User: The target is coenzyme PQQ synthesis protein D (PqqD) from Terriglobus: MLKNMAIEIRGDSVIRRAEGWLSAWVGEELVMMSADTGTCISLSPTGGRTWELLETPRQLDSLVDELVHEYGATDDEVRTDVLTFLERLQKEGGITVGESTAA

The starting nanobody, numbered sequentially like the target, is: QVQLVESGGGLVQAGGSLRLSCAASGRTSSIYVVGWFRQAPGKEREIVGAIRWSDGSTYYADSVRGRVTISRDYAQNTVYLQMNSLKPEDTAVYYCAAQPPYGIVDYADEELYVYWGQGTQVTVSS

In silico complex, binder last:
């Protein structure tokens, strides 16, 4: 019996914005809207900053390092929060996760 | 890393008022939104309302709109739920919960609340 394979997000996974999302800051929250489905997602200030950093594809480790620097939190706390956020955003279709081609 | 403790529940007559408190302790920098939920016997837990920690912006569920006020006290790291014009239908266990400052924001989405209190019983008699 075949199981559905979930893409696990690893430190070297490449995170990229999915196509078709528009975004704008509304106060301190970033609002994303799918042009195709009309789905709206609101992001906290740090979630919105993460979306901004994903204007270009990034490995998870790079993303975490940048956020640790910007917010002065510990690597472990940031990594846990970012993973939780990205997993939920992936389920909503906001990002795609790819494998690193470098070993 | 965040602890939430509710208080102020009890028995109240229909038409009366009650104020619940949610005291936050630990790493309160890990709080972006504080929400109040309730669960009546035999029903699913539902949002009552929420407050954004940073600026005090509030959200209220339609079922209680106009009858509740959520506020915060910076000095005491405490969020209040003031309930007025109470009805027997308001009988429930009331929970305080918090969303961390990172991620997707949906004030009504229970799954986004990471930290939860133990709950306080409110009973509204006719």
């Amino acid at each position: 019996m075949l199981k559905n394979m979930a893409i696990e997000i690893r430190g070297d996974s490449v995170i990229r914005r999915a196509e078709g999302w528009l975004s704008a800051w509304v106060g301190e929250e970033l609002v994303m809207m799918s042009a195709d489905t009309g789905t709206c997602i609101s992001l906290s200030p740090t979630g919105g900053r993460t979306w901004e950093l994903l204007e270009t594809p990034r490995q998870l480790d790079s993303l975490v390092d940048e956020l640790v620097h910007e917010y002065g939190a510990t690597d472990d706390e940031v990594r846990t929060d970012v993973l939780t956020f990205l997993e939920r955003l992936q389920k909503e279709g906001g990002i795609t996760v790819g494998e690193s081609t470098a070993a | 890393q965040v602890q939430l403790v509710e208080s102020g529940g009890g028995l109240v007559q229909a038409g009366g008022s009650l104020r619940l408190s949610c005291a936050a302790s630990g790493r309160t920098s890990s709080i972006y939104v504080v929400g109040w939920f309730r669960q009546a016997p035999g029903k699913e837990r539902e949002i009552v309302g929420a407050i954004r920690w940073s600026d005090g912006s509030t959200y209220y569920a339609d079922s209680v709109r106009g009858r509740v006020t959520i506020s915060r006290d910076y000095a005491q790291n405490t969020v209040y739920l003031q309930m007025n014009s109470l009805k027997p239908e308001d009988t429930a266990v009331y929970y305080c919960a918090a969303q961390p400052p990172y991620g997707i924001v949906d004030y009504a989405d229970e799954e986004l609340y990471v930290y939860w209190g133990q709950g306080t019983q409110v009973t509204v008699s006719s």

Advisor: All structures and outcomes here are computed predictions, not measurements.

User: Does swapping the binder's V to G at position 105, in CDR3, enhance binding?

Advisor: No, predicted binding is diminished, so the starting design remains the incumbent. V105 rests against the target's E29, S42, L43 and S44. Glycine keeps the backbone hydrogen bond to S42 but loses that packing, which suggests the side chain matters too.

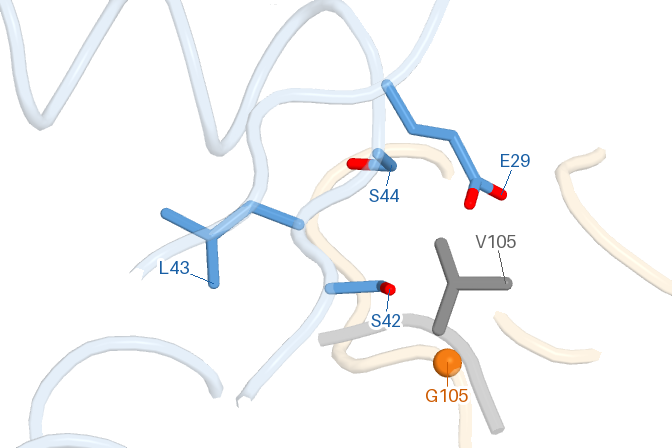
V to G at position 105, with the old side chain gray, the new residue orange and target E29, S42, L43 and S44 blue. Dashes in these pictures mark polar contacts in a single prediction; the description keeps to bonds found in a majority of the models.

User: In what direction, if any, does I to Y at position 104, in CDR3, move binding?

Advisor: Predicted binding stays about level, and the swap is not kept. I104 lies against the target's I41, F85 and R88, and tyrosine also reaches L43, L89 and E92. This largely hydrophobic patch seems to accept extra bulk without rewarding it.

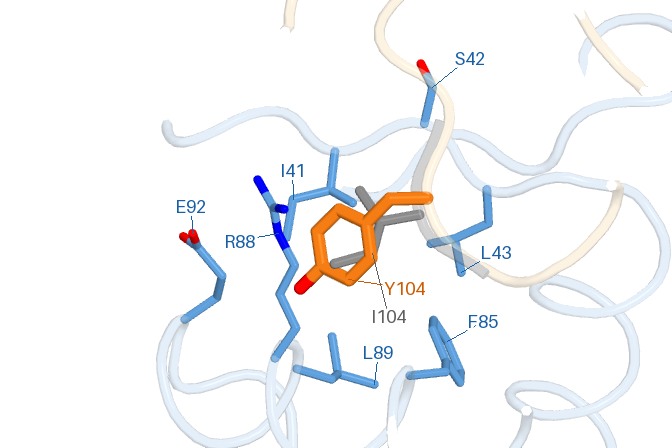
I to Y at position 104, beside target I41, L43, F85, R88, L89 and E92.

User: Explain what Y to D at position 102, in CDR3, does to binding.

Advisor: It impairs predicted binding, so the incumbent stays. Y102 contacts the target's T46, L67, D81, V82 and F85 and hydrogen-bonds to T50. Aspartate reaches only T46 and D81, probably paying both for lost hydrophobic contact and for bringing its negative charge near D81.

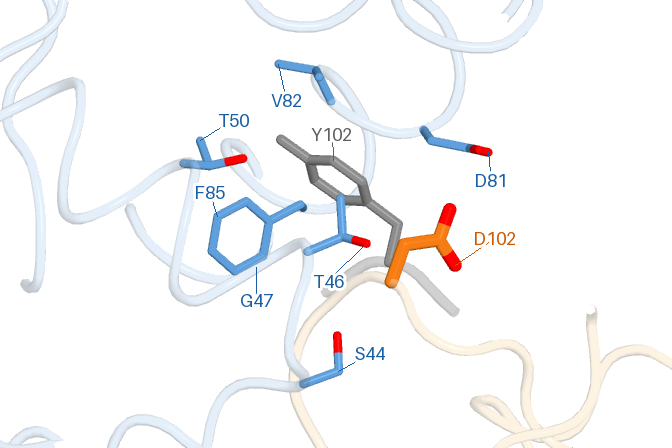
Y to D at position 102, beside target T46, T50, D81, V82 and F85.

User: Is binding enhanced by pairing R to I at position 52, in CDR2, with D to E at position 109, in CDR3?

Advisor: No, it is predicted to diminish, and neither swap is kept. R52 forms salt bridges with the target's E28 and E29, whereas isoleucine only grazes E29. E109 also loses the bridge D109 makes to target R88. Either loss could be responsible.

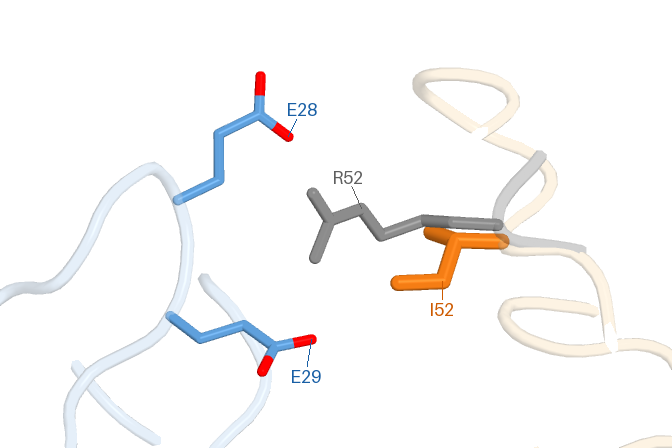
R to I at position 52, beside target E28 and E29.

User: Which way, if any, does Y to N at position 102 move binding?

Advisor: Downward in the prediction, so the incumbent holds. Asparagine touches the target's T46 and D81 and hydrogen-bonds to the G47 backbone, but gives up T50, L67, V82 and F85. Since a neutral residue also falls short, lost hydrophobic packing is a plausible cause shared with aspartate.

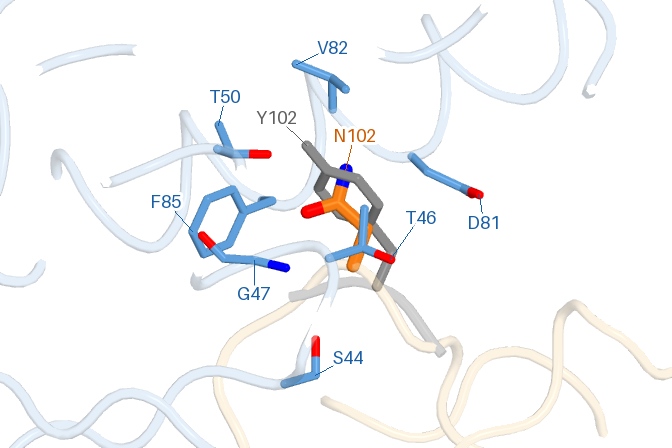
Y to N at position 102, beside target T46, G47, D81, V82 and F85.

User: Explain what Y to I at position 102 does together with L to E at position 112, also in CDR3.

Advisor: The pair enhances predicted binding, and this candidate becomes the incumbent. Isoleucine loses the target's T50 and L67 but keeps T46, D81, V82 and F85, and its backbone bonds to S44. E112 only brushes target R88, against which leucine packs. Elsewhere, binder R27 gains a salt bridge to target D81. An aromatic ring at 102 appears dispensable, though neither swap can be credited alone.

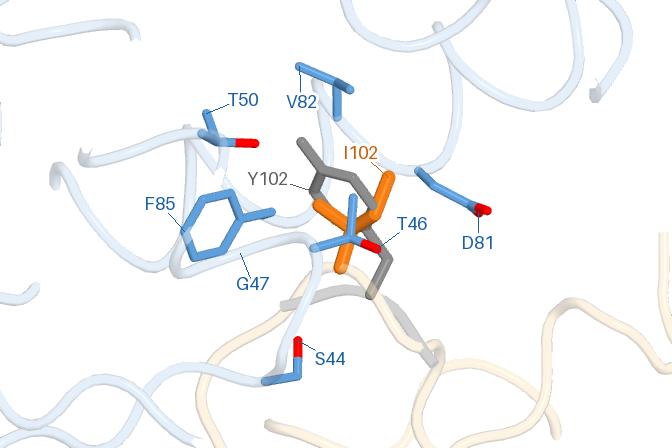
Y to I at position 102, beside target S44, T46, D81, V82 and F85.

User: Is binding enhanced by Y to S at position 32, in CDR1?

Advisor: No, predicted binding is greatly diminished, and Y32 stays. Tyrosine lies across the target's E28, E29, S44 and P45 and hydrogen-bonds to E29. Serine, apparently too short, makes no lasting contact, and the binder's P101 and I102 each lose a backbone hydrogen bond to the target.

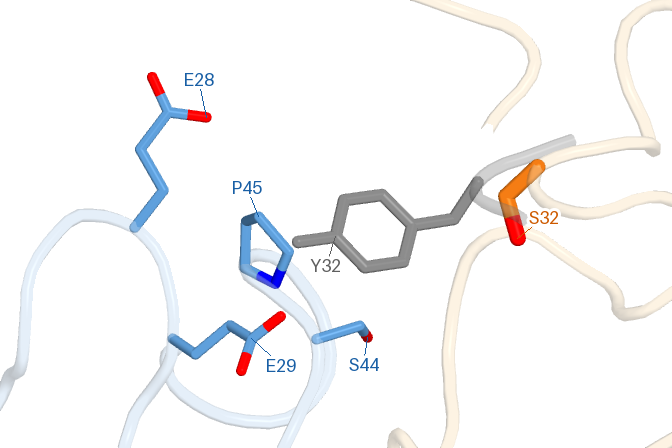
Y to S at position 32, beside target E28, E29, S44 and P45.

User: In what direction, if any, does P to R at position 101, in CDR3, move binding?

Advisor: Upward, by prediction, making this candidate the incumbent. Arginine keeps the backbone hydrogen bond to target S44, loses the one to T46 and reaches Y71. Laying a long side chain against that aromatic ring may explain the gain, although binder Y107 also picks up a hydrogen bond to target E29.

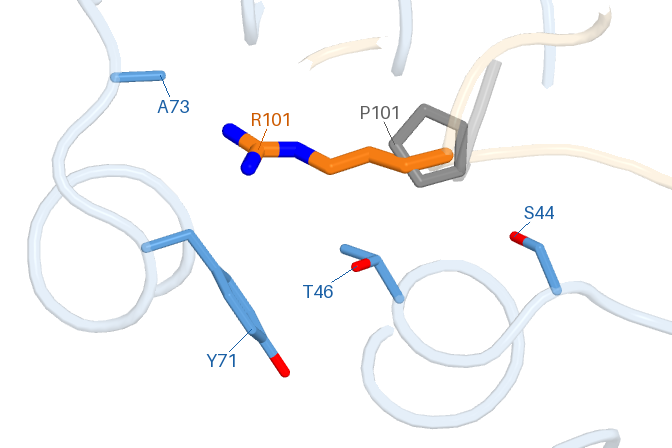
P to R at position 101, beside target S44, T46 and Y71.

User: What does E to D at position 112 do to binding?

Advisor: It impairs modelled binding and is dropped. In the current incumbent, E112 forms a salt bridge with target R88, and the shorter aspartate does too. The contacts do not explain the decline.

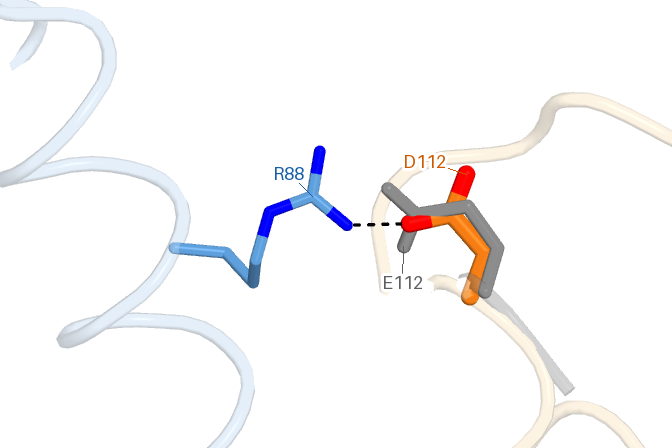
E to D at position 112, beside target R88.

User: Does W to L at position 53, in CDR2, enhance binding?

Advisor: Yes, predicted binding is enhanced, and this candidate takes over as incumbent. Neither residue holds a contact with the target, so the effect is probably indirect. Binder Y32 gains a hydrogen bond to target E28, and binder D55 no longer sits near that like charge, though binder Y107 loses its bond to target E29.

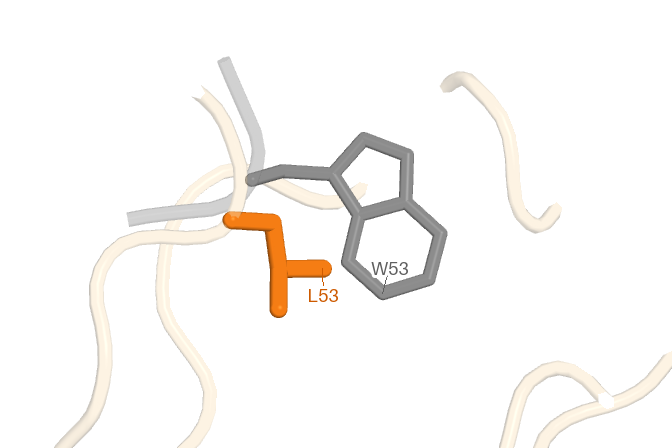
W to L at position 53, with no target residue near enough to draw.

User: Which way, if any, does R to I at position 52 move binding on its own?

Advisor: Downward, as computed, so R52 stays. Its salt bridges to the target's E28 and E29 give way to a glancing contact with E29, and binder D55 again lies near E28. This acidic pair seems to favor a positive partner.

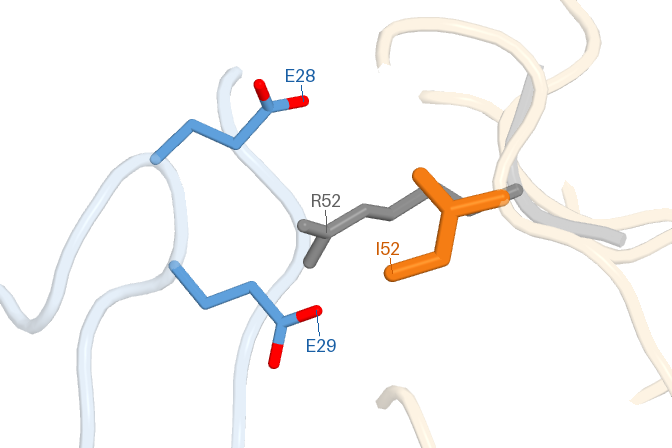
R to I at position 52, beside target E28 and E29.

User: Explain what R to Y at position 52 does to binding.

Advisor: It impairs predicted binding, leaving the incumbent in place. Tyrosine hardly reaches target E29 and cannot replace the salt bridges to E28 and E29. Bulk and a hydroxyl appear to be no substitute for charge.

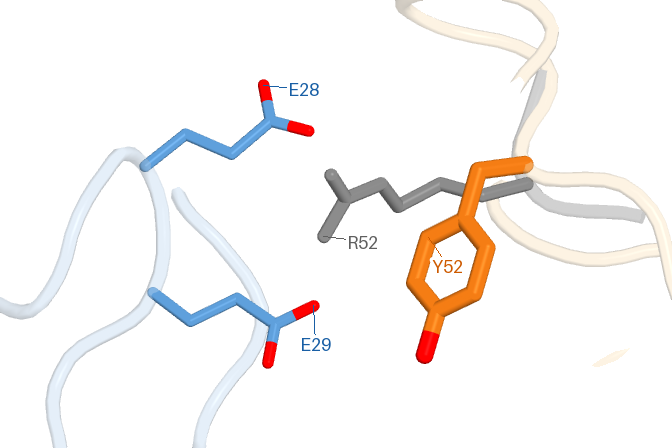
R to Y at position 52, beside target E28 and E29.

User: Is binding enhanced by Y to H at position 32 combined with R to F at position 52?

Advisor: No, it is predicted to fall sharply, and both swaps are discarded. H32 keeps the target's S44 and P45 but loses E28 and E29, while F52 merely skims E29. Both positions let go of the acidic pair, which probably accounts for the drop.

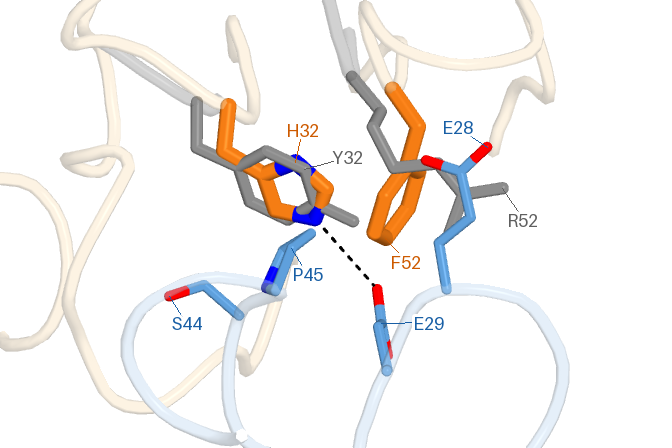
Y to H at position 32 and R to F at position 52, beside target E28, E29, S44 and P45.

User: In what direction, if any, does Y to R at position 32 move binding?

Advisor: Downward in the prediction, so the incumbent stands. Despite its charge, arginine forms no salt bridge with target E28 or E29, and of tyrosine's partners it retains only S44. Binder I104 also loses target F85 and L89. Fit seems to count for more than charge here.

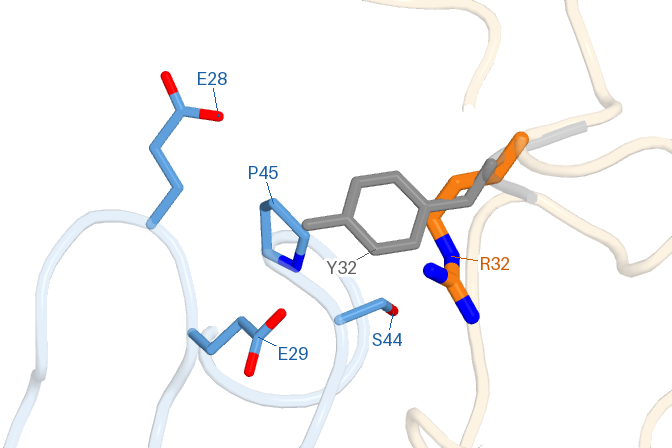
Y to R at position 32, beside target E28, E29, S44 and P45.

User: What does G to P at position 103, in CDR3, do to binding?

Advisor: It severely impairs predicted binding, and G103 stays. Glycine hydrogen-bonds through its backbone to target S44. The proline candidate cannot be placed reliably on the target, so its contacts are unknown. Proline lacks a backbone NH and restricts the loop's shape, either of which could disrupt the pairing.

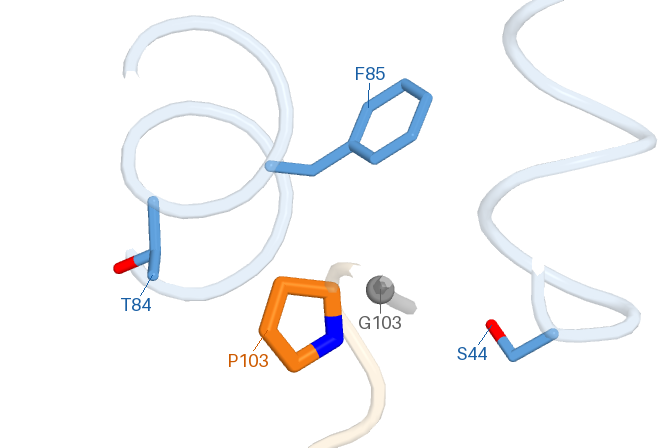
G to P at position 103, with target S44, T84 and F85.

User: Does Y to H at position 32 enhance binding by itself?

Advisor: No, modelled binding is greatly diminished even with R52 present, so Y32 remains. Histidine still touches the target's S44 and P45 and hydrogen-bonds to E29, but loses the bond to E28 and the packing against both glutamates. The smaller ring presumably cannot span this patch.

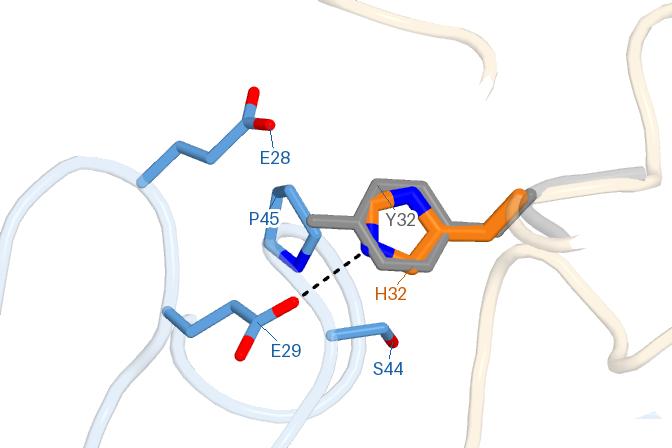
Y to H at position 32, beside target E28, E29, S44 and P45.

User: Which way, if any, does S to R at position 30, in CDR1, move binding?

Advisor: Neither way; predicted binding essentially stays put, as does the incumbent. Serine just grazes target D81, while arginine forms a salt bridge with it and leans on E77. The new contacts may add little because binder R27 already pairs with both acids.

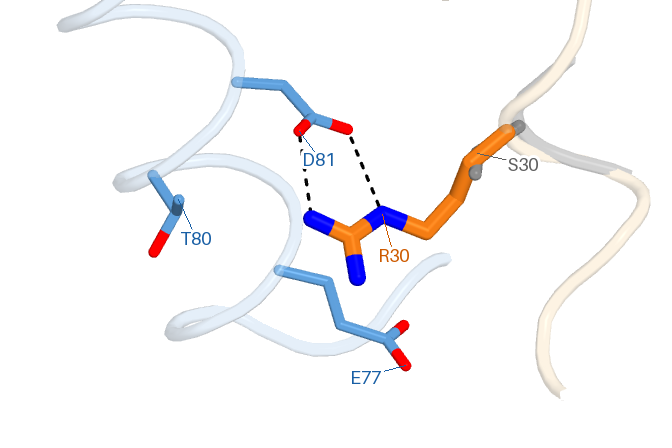
S to R at position 30, beside target E77, T80 and D81.

User: Explain what G to F at position 103 does together with E to D at position 111, both in CDR3.

Advisor: The pair greatly impairs predicted binding and is not kept. F103 preserves the backbone bonds to target S44, while D111 loses the packing and salt bridge that E111 has with target R88. Strain from replacing glycine or the shorter reach of aspartate could be responsible, but this candidate cannot separate them.

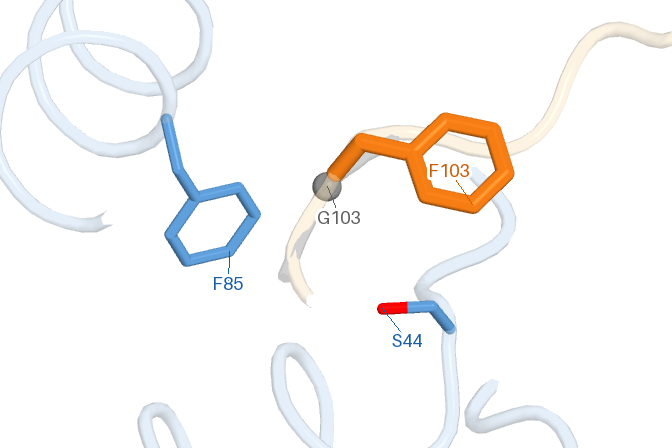
G to F at position 103, beside target S44 and F85.

User: Which design is best overall?

Advisor: It carries W to L at position 53, P to R at position 101, Y to I at position 102 and L to E at position 112. It is predicted to bind far better than the start, with a confidently modelled interface.

Its sequence is: QVQLVESGGGLVQAGGSLRLSCAASGRTSSIYVVGWFRQAPGKEREIVGAIRLSDGSTYYADSVRGRVTISRDYAQNTVYLQMNSLKPEDTAVYYCAAQPRIGIVDYADEEEYVYWGQGTQVTVSS

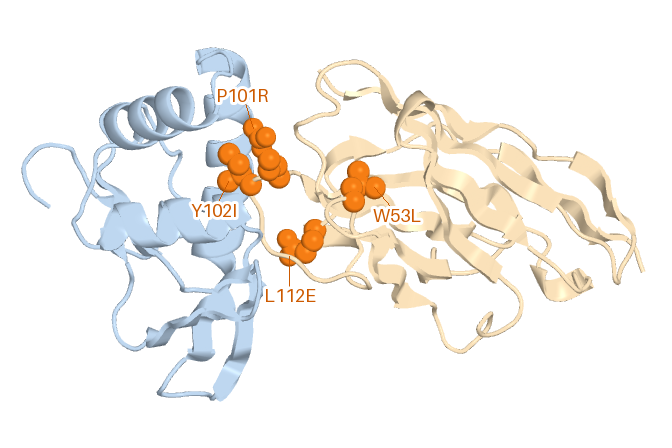
The final complex, with the target pale blue, the binder pale orange and the side chains that differ from the start as orange spheres.

User: What does this target want from a binder?

Advisor: The predictions favor a CDR3 whose backbone pairs with the target's S42 and S44 through V105 and G103. Around that pairing they favor hydrophobic side chains: valine at 105, isoleucine or tyrosine at 104 against target I41 and F85, and a residue at 102, such as isoleucine, that reaches F85.

The target's E28 and E29 are best served by the binder's Y32 and a positive R52, with leucine preferred to tryptophan at neighboring position 53. Binder R101 meets target Y71, binder E111 and E112 pair with target R88, and binder R27, never varied, pairs with target E77 and D81.

The predictions disfavor serine, histidine or arginine at 32, uncharged residues at 52, small polar residues at 102, proline at 103, glycine at 105 and a shorter acid at 112. Extra contacts alone, as at 30 and 104, bring no clear predicted gain.